# Mutations in a minibinder against the hydroxylase Rmet_3078

The target is the Fe2OG dioxygenase domain of Rmet_3078, a PKHD-type hydroxylase from Cupriavidus metallidurans. The site is a largely hydrophobic surface of β-strands and adjoining loops.

Target sequence: IVYPPMFNRYSEGMTFGLHVDGGVRLHPHNGRKLRTDVSATLFLSDPASYDGGELQIEDTYGVHSVKLAAGDMVVYPSTSLHQVKPITRGVRVGCFFWIQS

Starting 94-residue binder: GEWEPEGPAKETQRVDYPDGTIELDFEQNVYDPETGERLLVKLRASFKIDPKSPIQIVKMEQLNSPDDPEEYAKIKALMFAPVVEVILDVLEKS

The predicted pose of the binder on its target:
């Protein structure tokens, strides 16, 4: 199950602080864990058109900084801490969606 | 417009490269009920399995384009959910 995509627009000075997304849910009939821990970010702005705005994702081995070409996406665990670094020039347009597998 | 998917997305090709890169082609019929326009969207998704990382970078390319870039972005957003579901299936089977 995929939640409807959420478009966002970050302009100069805007950010989204460290957070985690969804959680683990139990299947009502068999008690198995449902995969509700996958998030995806689609980048819609040319990375040369803005400064800042990296999606930073933490895992057990460190911090990954992600800033992709327009039209590309990154898929990562919803339980990972992540943030959008402040925009210092230009506009970052993206689309976020959460996947429950 | 307000594009809607018409039927399921279809995986039409998969290429597995020795370096772990997987390239998937998809087709999705879409329909705009306000204009009556129909379009077959062809999309290529490429990603590389990294067993050391839970983070997957997916490169996306539409193989055929509508004339209007704004409509193109809306259509790509409709396609991304089906693409991610296939990618997750591949990762679970790997």
């Amino acid at each position: 199950i995929v939640y409807p995509p959420m478009f966002n627009r970050y302009s100069e000075g805007m950010t989204f602080g460290l957070h985690v997304d969804g959680g683990v849910r139990l299947h009502p009939h068999n008690g198995r864990k449902l995969r509700t821990d996958v998030s995806a970010t689609l980048f819609l702005s040319d990375p040369a058109s803005y400064d800042g705005g990296e999606l930073q994702i933490e895992d057990t081995y460190g911090v990954h900084s992600v800033k992709l070409a327009a039209g590309d996406m990154v898929v990562y665990p919803s339980t990972s801490l992540h943030q959008v670094k402040p925009i210092t020039r230009g506009v970052r347009v993206g689309c976020f969606f959460w996947i429950q597998s | 417009g307000e594009w809607e998917p018409e039927g399921p997305a279809k995986e039409t090709q998969r290429v597995d490269y020795p370096d772990g890169t997987i390239e998937l082609d998809f087709e999705q019929n879409v329909y705009d009920p306000e204009t009556g326009e129909r379009l077959l969207v062809k999309l290529r998704a490429s990603f590389k399995i990294d067993p050391k990382s839970p983070i997957q970078i997916v490169k996306m390319e539409q193989l055929n384009s509508p004339d209007d870039p704004e409509e193109y972005a809306k259509i790509k957003a409709l396609m991304f959910a089906p693409v991610v579901e296939v990618i997750l299936d591949v990762l679970e089977k790997s």

Initially, the binder's fourth strand pairs with the target strand containing M73 and V75, the preceding loop lies against target I57, H64 and P77, and the binder's helix covers target M73, F97 and I99. All structures and binding outcomes here are computed, not measured. Each design is made from, and compared with, the best so far, called the working design.

## Design 1: P54M and Q56V

Binder P54, in the loop, rests on target P77, while binder Q56, in the fourth strand, shares a backbone hydrogen bond with target V75. Together, P54M and Q56V are predicted to stabilize binding, and both are carried forward.

The new residues keep the same contacts. Valine suits β-strand geometry and methionine offers a flexible hydrophobic side chain, but this design alone cannot separate their contributions.

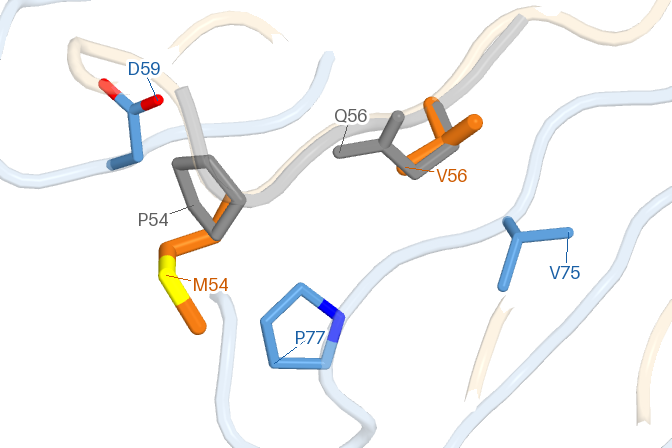
P54M and Q56V near target D59, V75 and P77, with old side chains gray, new ones orange and target residues blue. Throughout, dashed lines are the polar contacts of just the one model drawn; the text follows the consensus of the predictions, so the two can differ.

## Design 2: I57K

Binder I57, in the fourth strand, touches target V66, L68 and V74. The prediction for I57K is essentially no change in binding, so isoleucine stays.

Lysine retains target V66 and L68 but loses V74. Its aliphatic stem may substitute for much of the isoleucine surface.

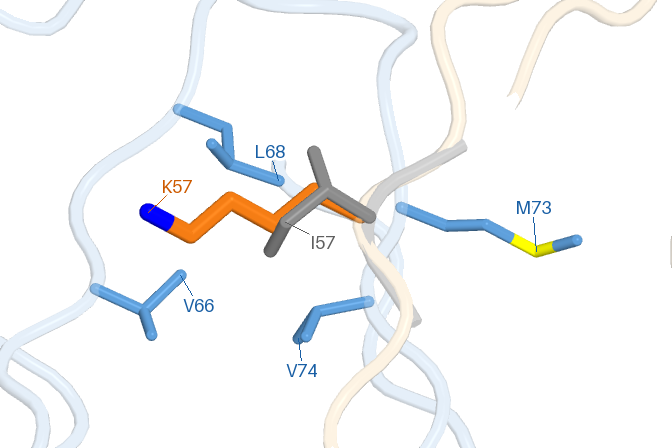
I57K with target V66, L68, M73 and V74.

## Design 3: V56Q

Binder V56 pairs through its backbone with target V75, and V56Q restores the original glutamine while leaving M54 in place. In the model, this mutation disfavors binding to the target, and valine is retained.

The hydrogen bond survives, so the contacts do not explain the loss. The reversal does isolate a benefit of valine, plausibly because its β-branched side chain favors the extended backbone needed for pairing.

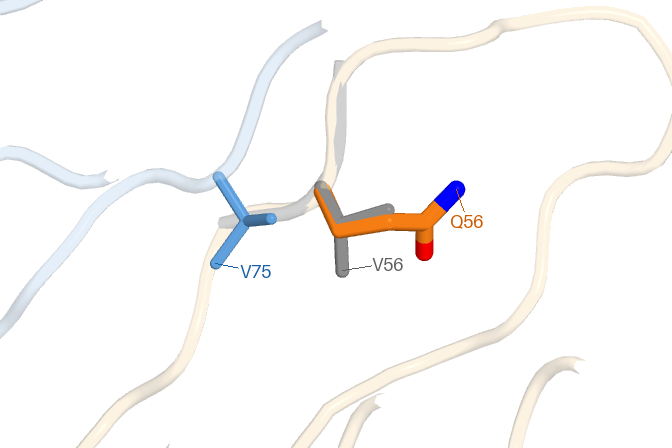
V56Q beside target V75.

## Design 4: Y72F

Binder Y72 lies in the helix and makes no persistent contact with the target. In predicted binding, Y72F leaves the binder on par with the working design, and it is not adopted.

Phenylalanine also stays clear of the target, consistent with the tyrosine hydroxyl mattering little in this background.

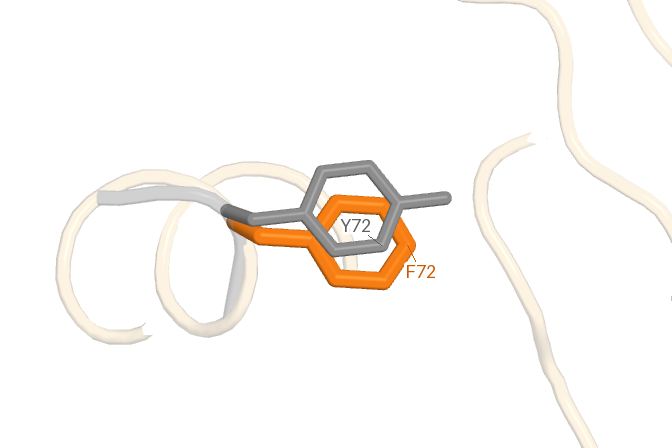
Y72F, with no target residue near enough to be shown.

## Design 5: I55V

Binder I55, in the loop, sits against target I57 and H64. For I55V, binding is expected to equal that of the working design, which keeps isoleucine.

Valine reaches both target residues, suggesting that a β-branched side chain one carbon smaller is sufficient here.

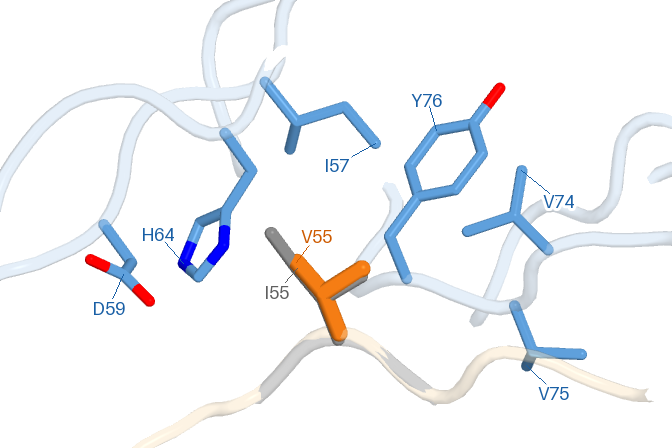
I55V among target I57, D59, H64, V74, V75 and Y76.

## Design 6: P8E and E92R

Neither binder P8, in a loop, nor E92, in the helix, consistently touches the target in the working design, although E92 forms a salt bridge with target R35 in the starting model. Carrying P8E and E92R, the binder forms a computed interaction that matches that of the working design. Neither mutation is kept.

Binder E8 remains off the interface, while R92 reaches target S101. This peripheral contact apparently adds little, though the two mutations could offset each other.

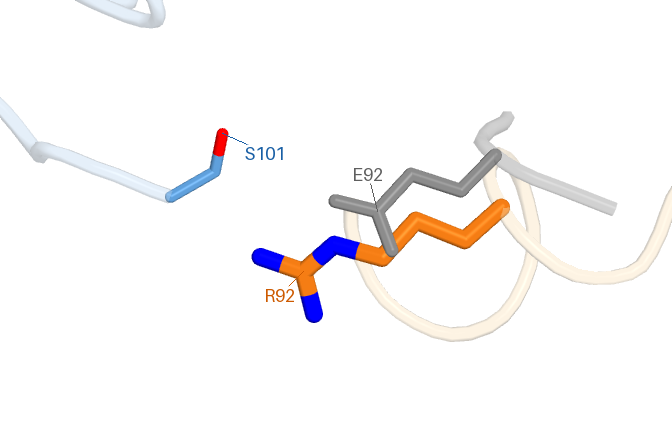
E92R beside target S101.

## Design 7: K59L

Binder K59, in the fourth strand, lies against target D72. K59L is predicted to destabilize binding and is discarded.

Leucine still touches D72, but it places a nonpolar group beside a carboxylate. The loss of favorable charge pairing is a likely cause.

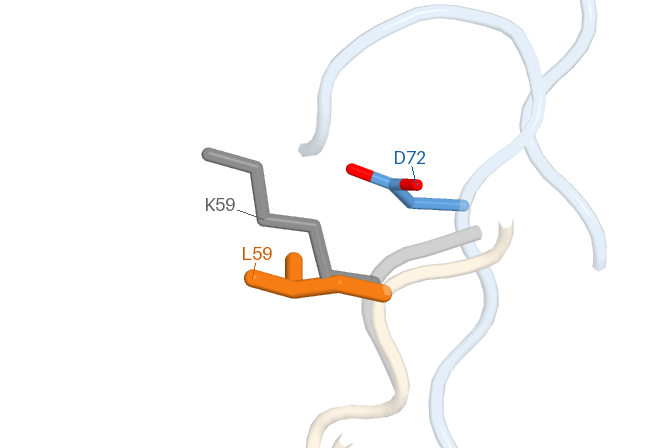
K59L beside target D72.

## Design 8: V83F

Binder V83, in the helix, contacts target M73. The prediction for V83F is reduced binding, so valine stays.

Despite its size, phenylalanine only grazes M73. The rigid ring probably cannot settle into the space that accommodates valine.

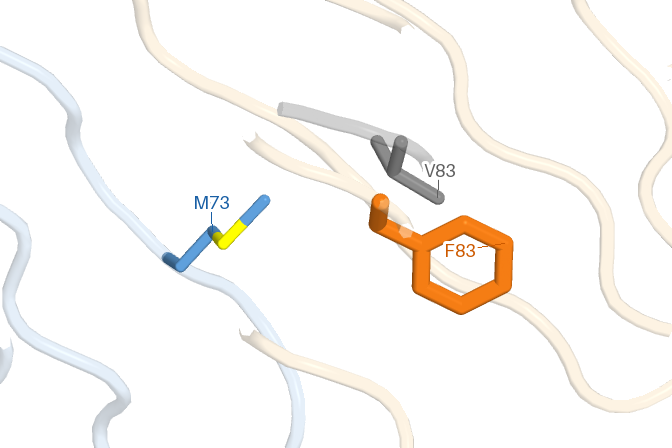
V83F beside target M73.

## Design 9: I55Y

I55Y places an aromatic ring where the binder's loop isoleucine meets target I57 and H64. This mutation is modelled as disfavoring binding and is not retained.

Tyrosine keeps those contacts and adds target V66, V74 and Y76. Binder M54 also gains target D59, while binder I57 loses target V74. The ring may crowd its neighbors and distort the fit, so that touching more of the target brings no benefit.

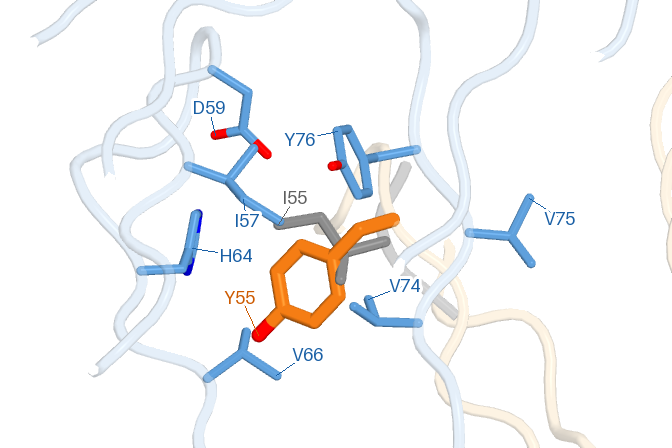
I55Y among target I57, D59, H64, V66, V74, V75 and Y76.

## Design 10: I55W

I55W replaces the same isoleucine, next to target I57 and H64, with the largest aromatic side chain. In predicted binding, it makes the binder far inferior to the working design, and it is rejected.

The model cannot place this variant reliably, so no contacts can be assigned. Taken with valine and tyrosine, the result suggests a size limit at binder position 55.

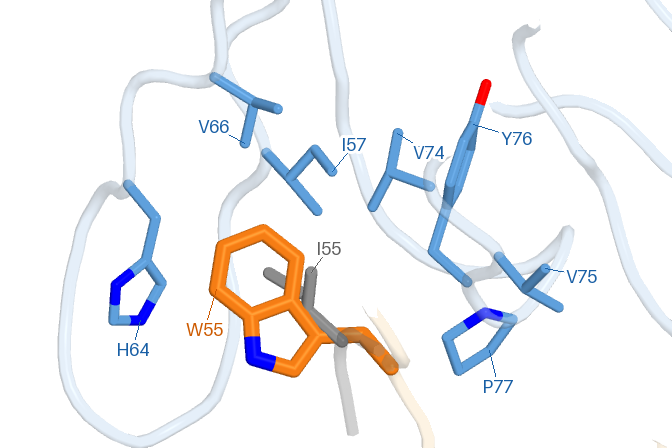
I55W with target I57, H64, V66, V74, V75, Y76 and P77.

## Design 11: F80A

Binder F80 projects from the helix onto target V2, M73 and F97. For F80A, binding is expected to be stronger than that of the working design, and the mutation is carried forward.

Alanine gives up V2 but still touches M73 and F97. A methyl group may let the helix sit more comfortably against these bulky hydrophobic target residues than a ring does.

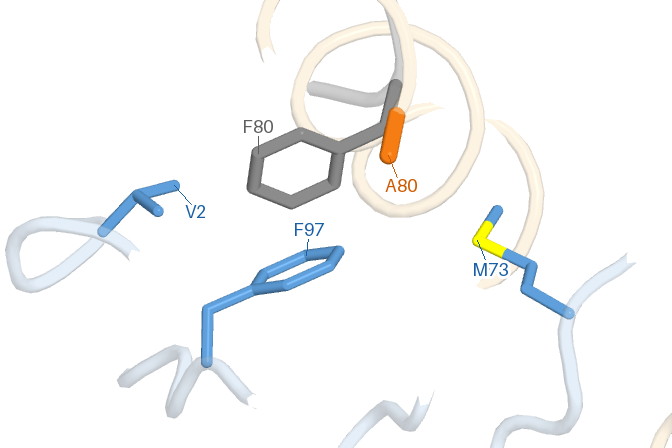
F80A with target V2, M73 and F97.

## Design 12: Y72F

Y72F is now made in the helix containing A80, where binder Y72 again lacks a lasting target contact. Carrying this mutation, the binder forms a predicted interaction stronger than that of the working design, and F72 is adopted.

Phenylalanine has no regular target partner either, but nearby contacts shift. Binder P69 gains target A70, binder A73 gains target F7, and binder A77 gains target P5. Binder I57 loses target V66, and binder K76 loses both its packing and its hydrogen bond with target G71. The effect seems indirect, perhaps a resettling of the helix that becomes useful only once F80 is trimmed, since the same mutation is neutral in design 4.

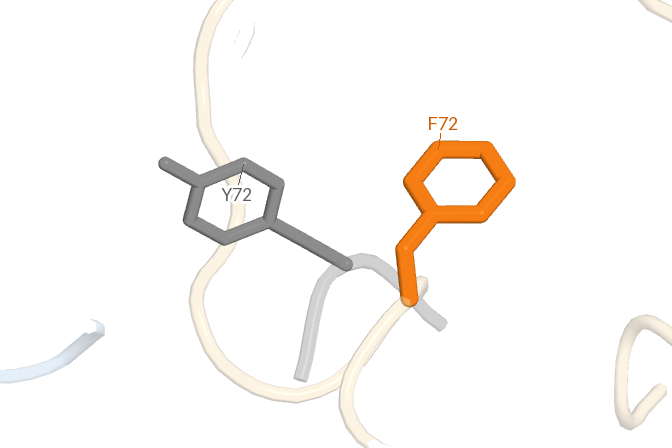
Y72F in the binder, with no target residue within drawing range.

## Design 13: V56Q and I57K

Binder V56 now rests against target V75 as well as pairing with its backbone, and binder I57 touches target L68. V56Q and I57K together are predicted to destabilize binding, and both are dropped.

Glutamine keeps the hydrogen bond but loses the packing, while lysine touches target V66 and L68. The binder's loop loses contacts with target D59, V74 and Y76, and its helix gains contacts with target G71, F7 and M73. The single mutations point to V56Q as the likelier cause, although they come from an earlier background.

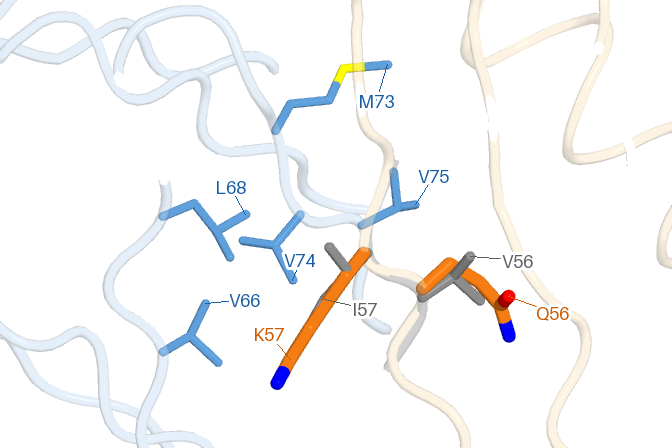
V56Q and I57K with target V66, L68, M73, V74 and V75.

## Design 14: M60S

Binder M60, in the fourth strand, makes a backbone hydrogen bond to target D72 and lies against target M73. The computed effect of M60S is reduced binding, so methionine stays.

Serine preserves the hydrogen bond but no longer reaches M73, and this lost hydrophobic packing probably matters. Elsewhere, binder M54 loses target D59 and binder I55 loses target V74, while binder K76 regains target G71.

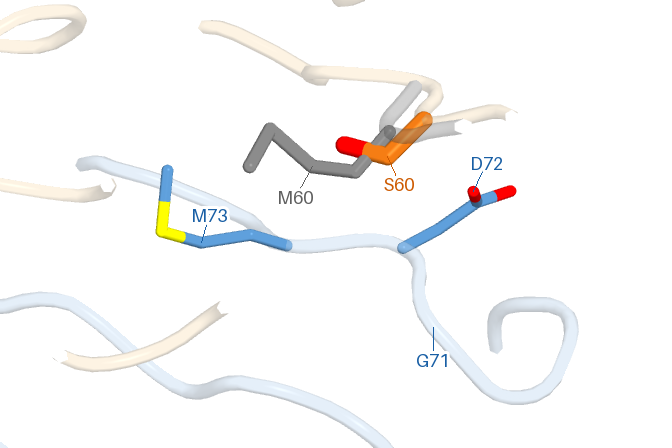
M60S with target G71, D72 and M73.

## Design 15: A73R and V84A

In the helix, binder A73 touches target F7 and L44, and binder V84 touches target V38, V75 and I99. A73R and V84A together have a neutral predicted influence on binding and are not kept.

Arginine instead meets target A70, and the new alanine meets target M73 and F97. Other binder residues gain contacts with target V66, G71 and F97, while the binder's loop loses target D59 and V74. The interface appears to trade one set of contacts for another, and neither mutation can be judged alone.

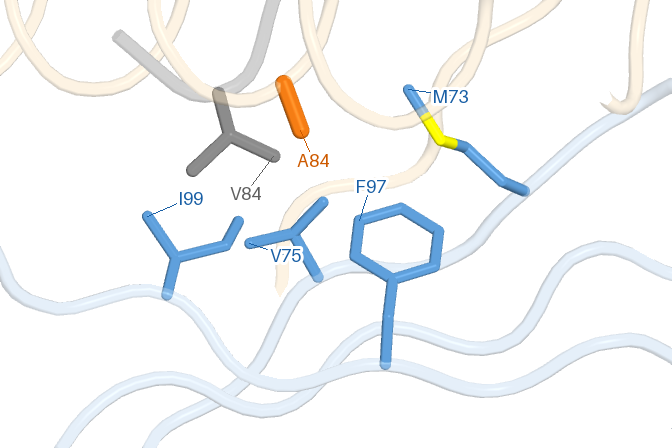
V84A with target M73, V75, F97 and I99, the old binder superimposed on the new pose.

## Design 16: A81P

Binder A81, in the helix, only brushes target V2 and I99. In predicted binding, A81P leaves the binder level with the working design, so alanine remains.

Proline sits against target V2 and F97. Along the helix, binder A77 exchanges target P5 and F97 for F7, which binder A73 loses, and binder K76 and V83 regain target G71 and M73, respectively. The new packing may offset proline's usual cost within a helix.

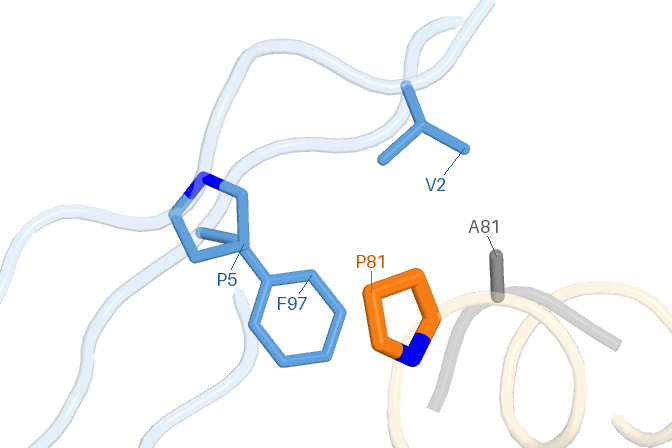
A81P with target V2, P5 and F97, the old binder superimposed on the new pose.

## Final design: P54M, Q56V, Y72F and F80A

The best overall is design 12, whose predicted binding is far better than that of the starting binder and whose interface is modelled with confidence.

Final sequence: GEWEPEGPAKETQRVDYPDGTIELDFEQNVYDPETGERLLVKLRASFKIDPKSMIVIVKMEQLNSPDDPEEFAKIKALMAAPVVEVILDVLEKS

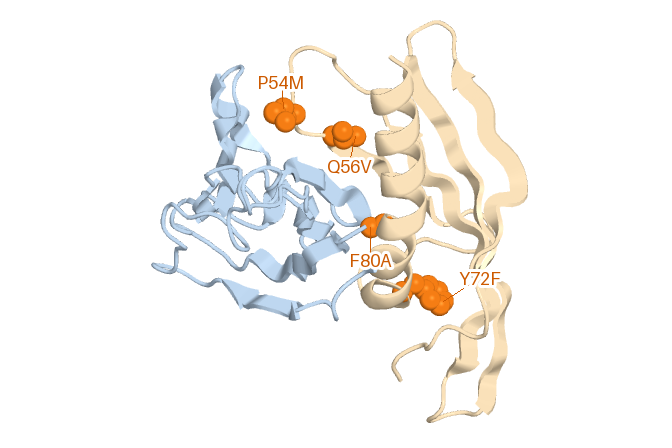
The final complex, with the target pale blue, the binder pale orange and side chains that differ from the start as orange spheres.

## What the target wants from a binder

The predictions favor a binder strand whose positions 56, 58 and 60 make backbone hydrogen bonds with target V75, M73 and D72, respectively. Side chains matter even when those bonds persist: valine is preferred to glutamine at 56, lysine to leucine at 59 beside the acidic D72, and methionine to serine at 60. Binder position 57 tolerates lysine as a single change.

In the binder's loop, M54 contacts target D59, Y61 and P77, though its own contribution is never isolated. Position 55 does best with a compact branched residue, isoleucine or valine.

Along the binder's helix, the predictions favor a face of small hydrophobic residues, with alanine at 80 accompanied by A73, A77 and V84. Phenylalanine at 72 appears to help indirectly once A80 is present. The binder residues to avoid are aromatics at 55, especially tryptophan, and phenylalanine at 80 or 83, because this hydrophobic site appears to reward fit more than bulk.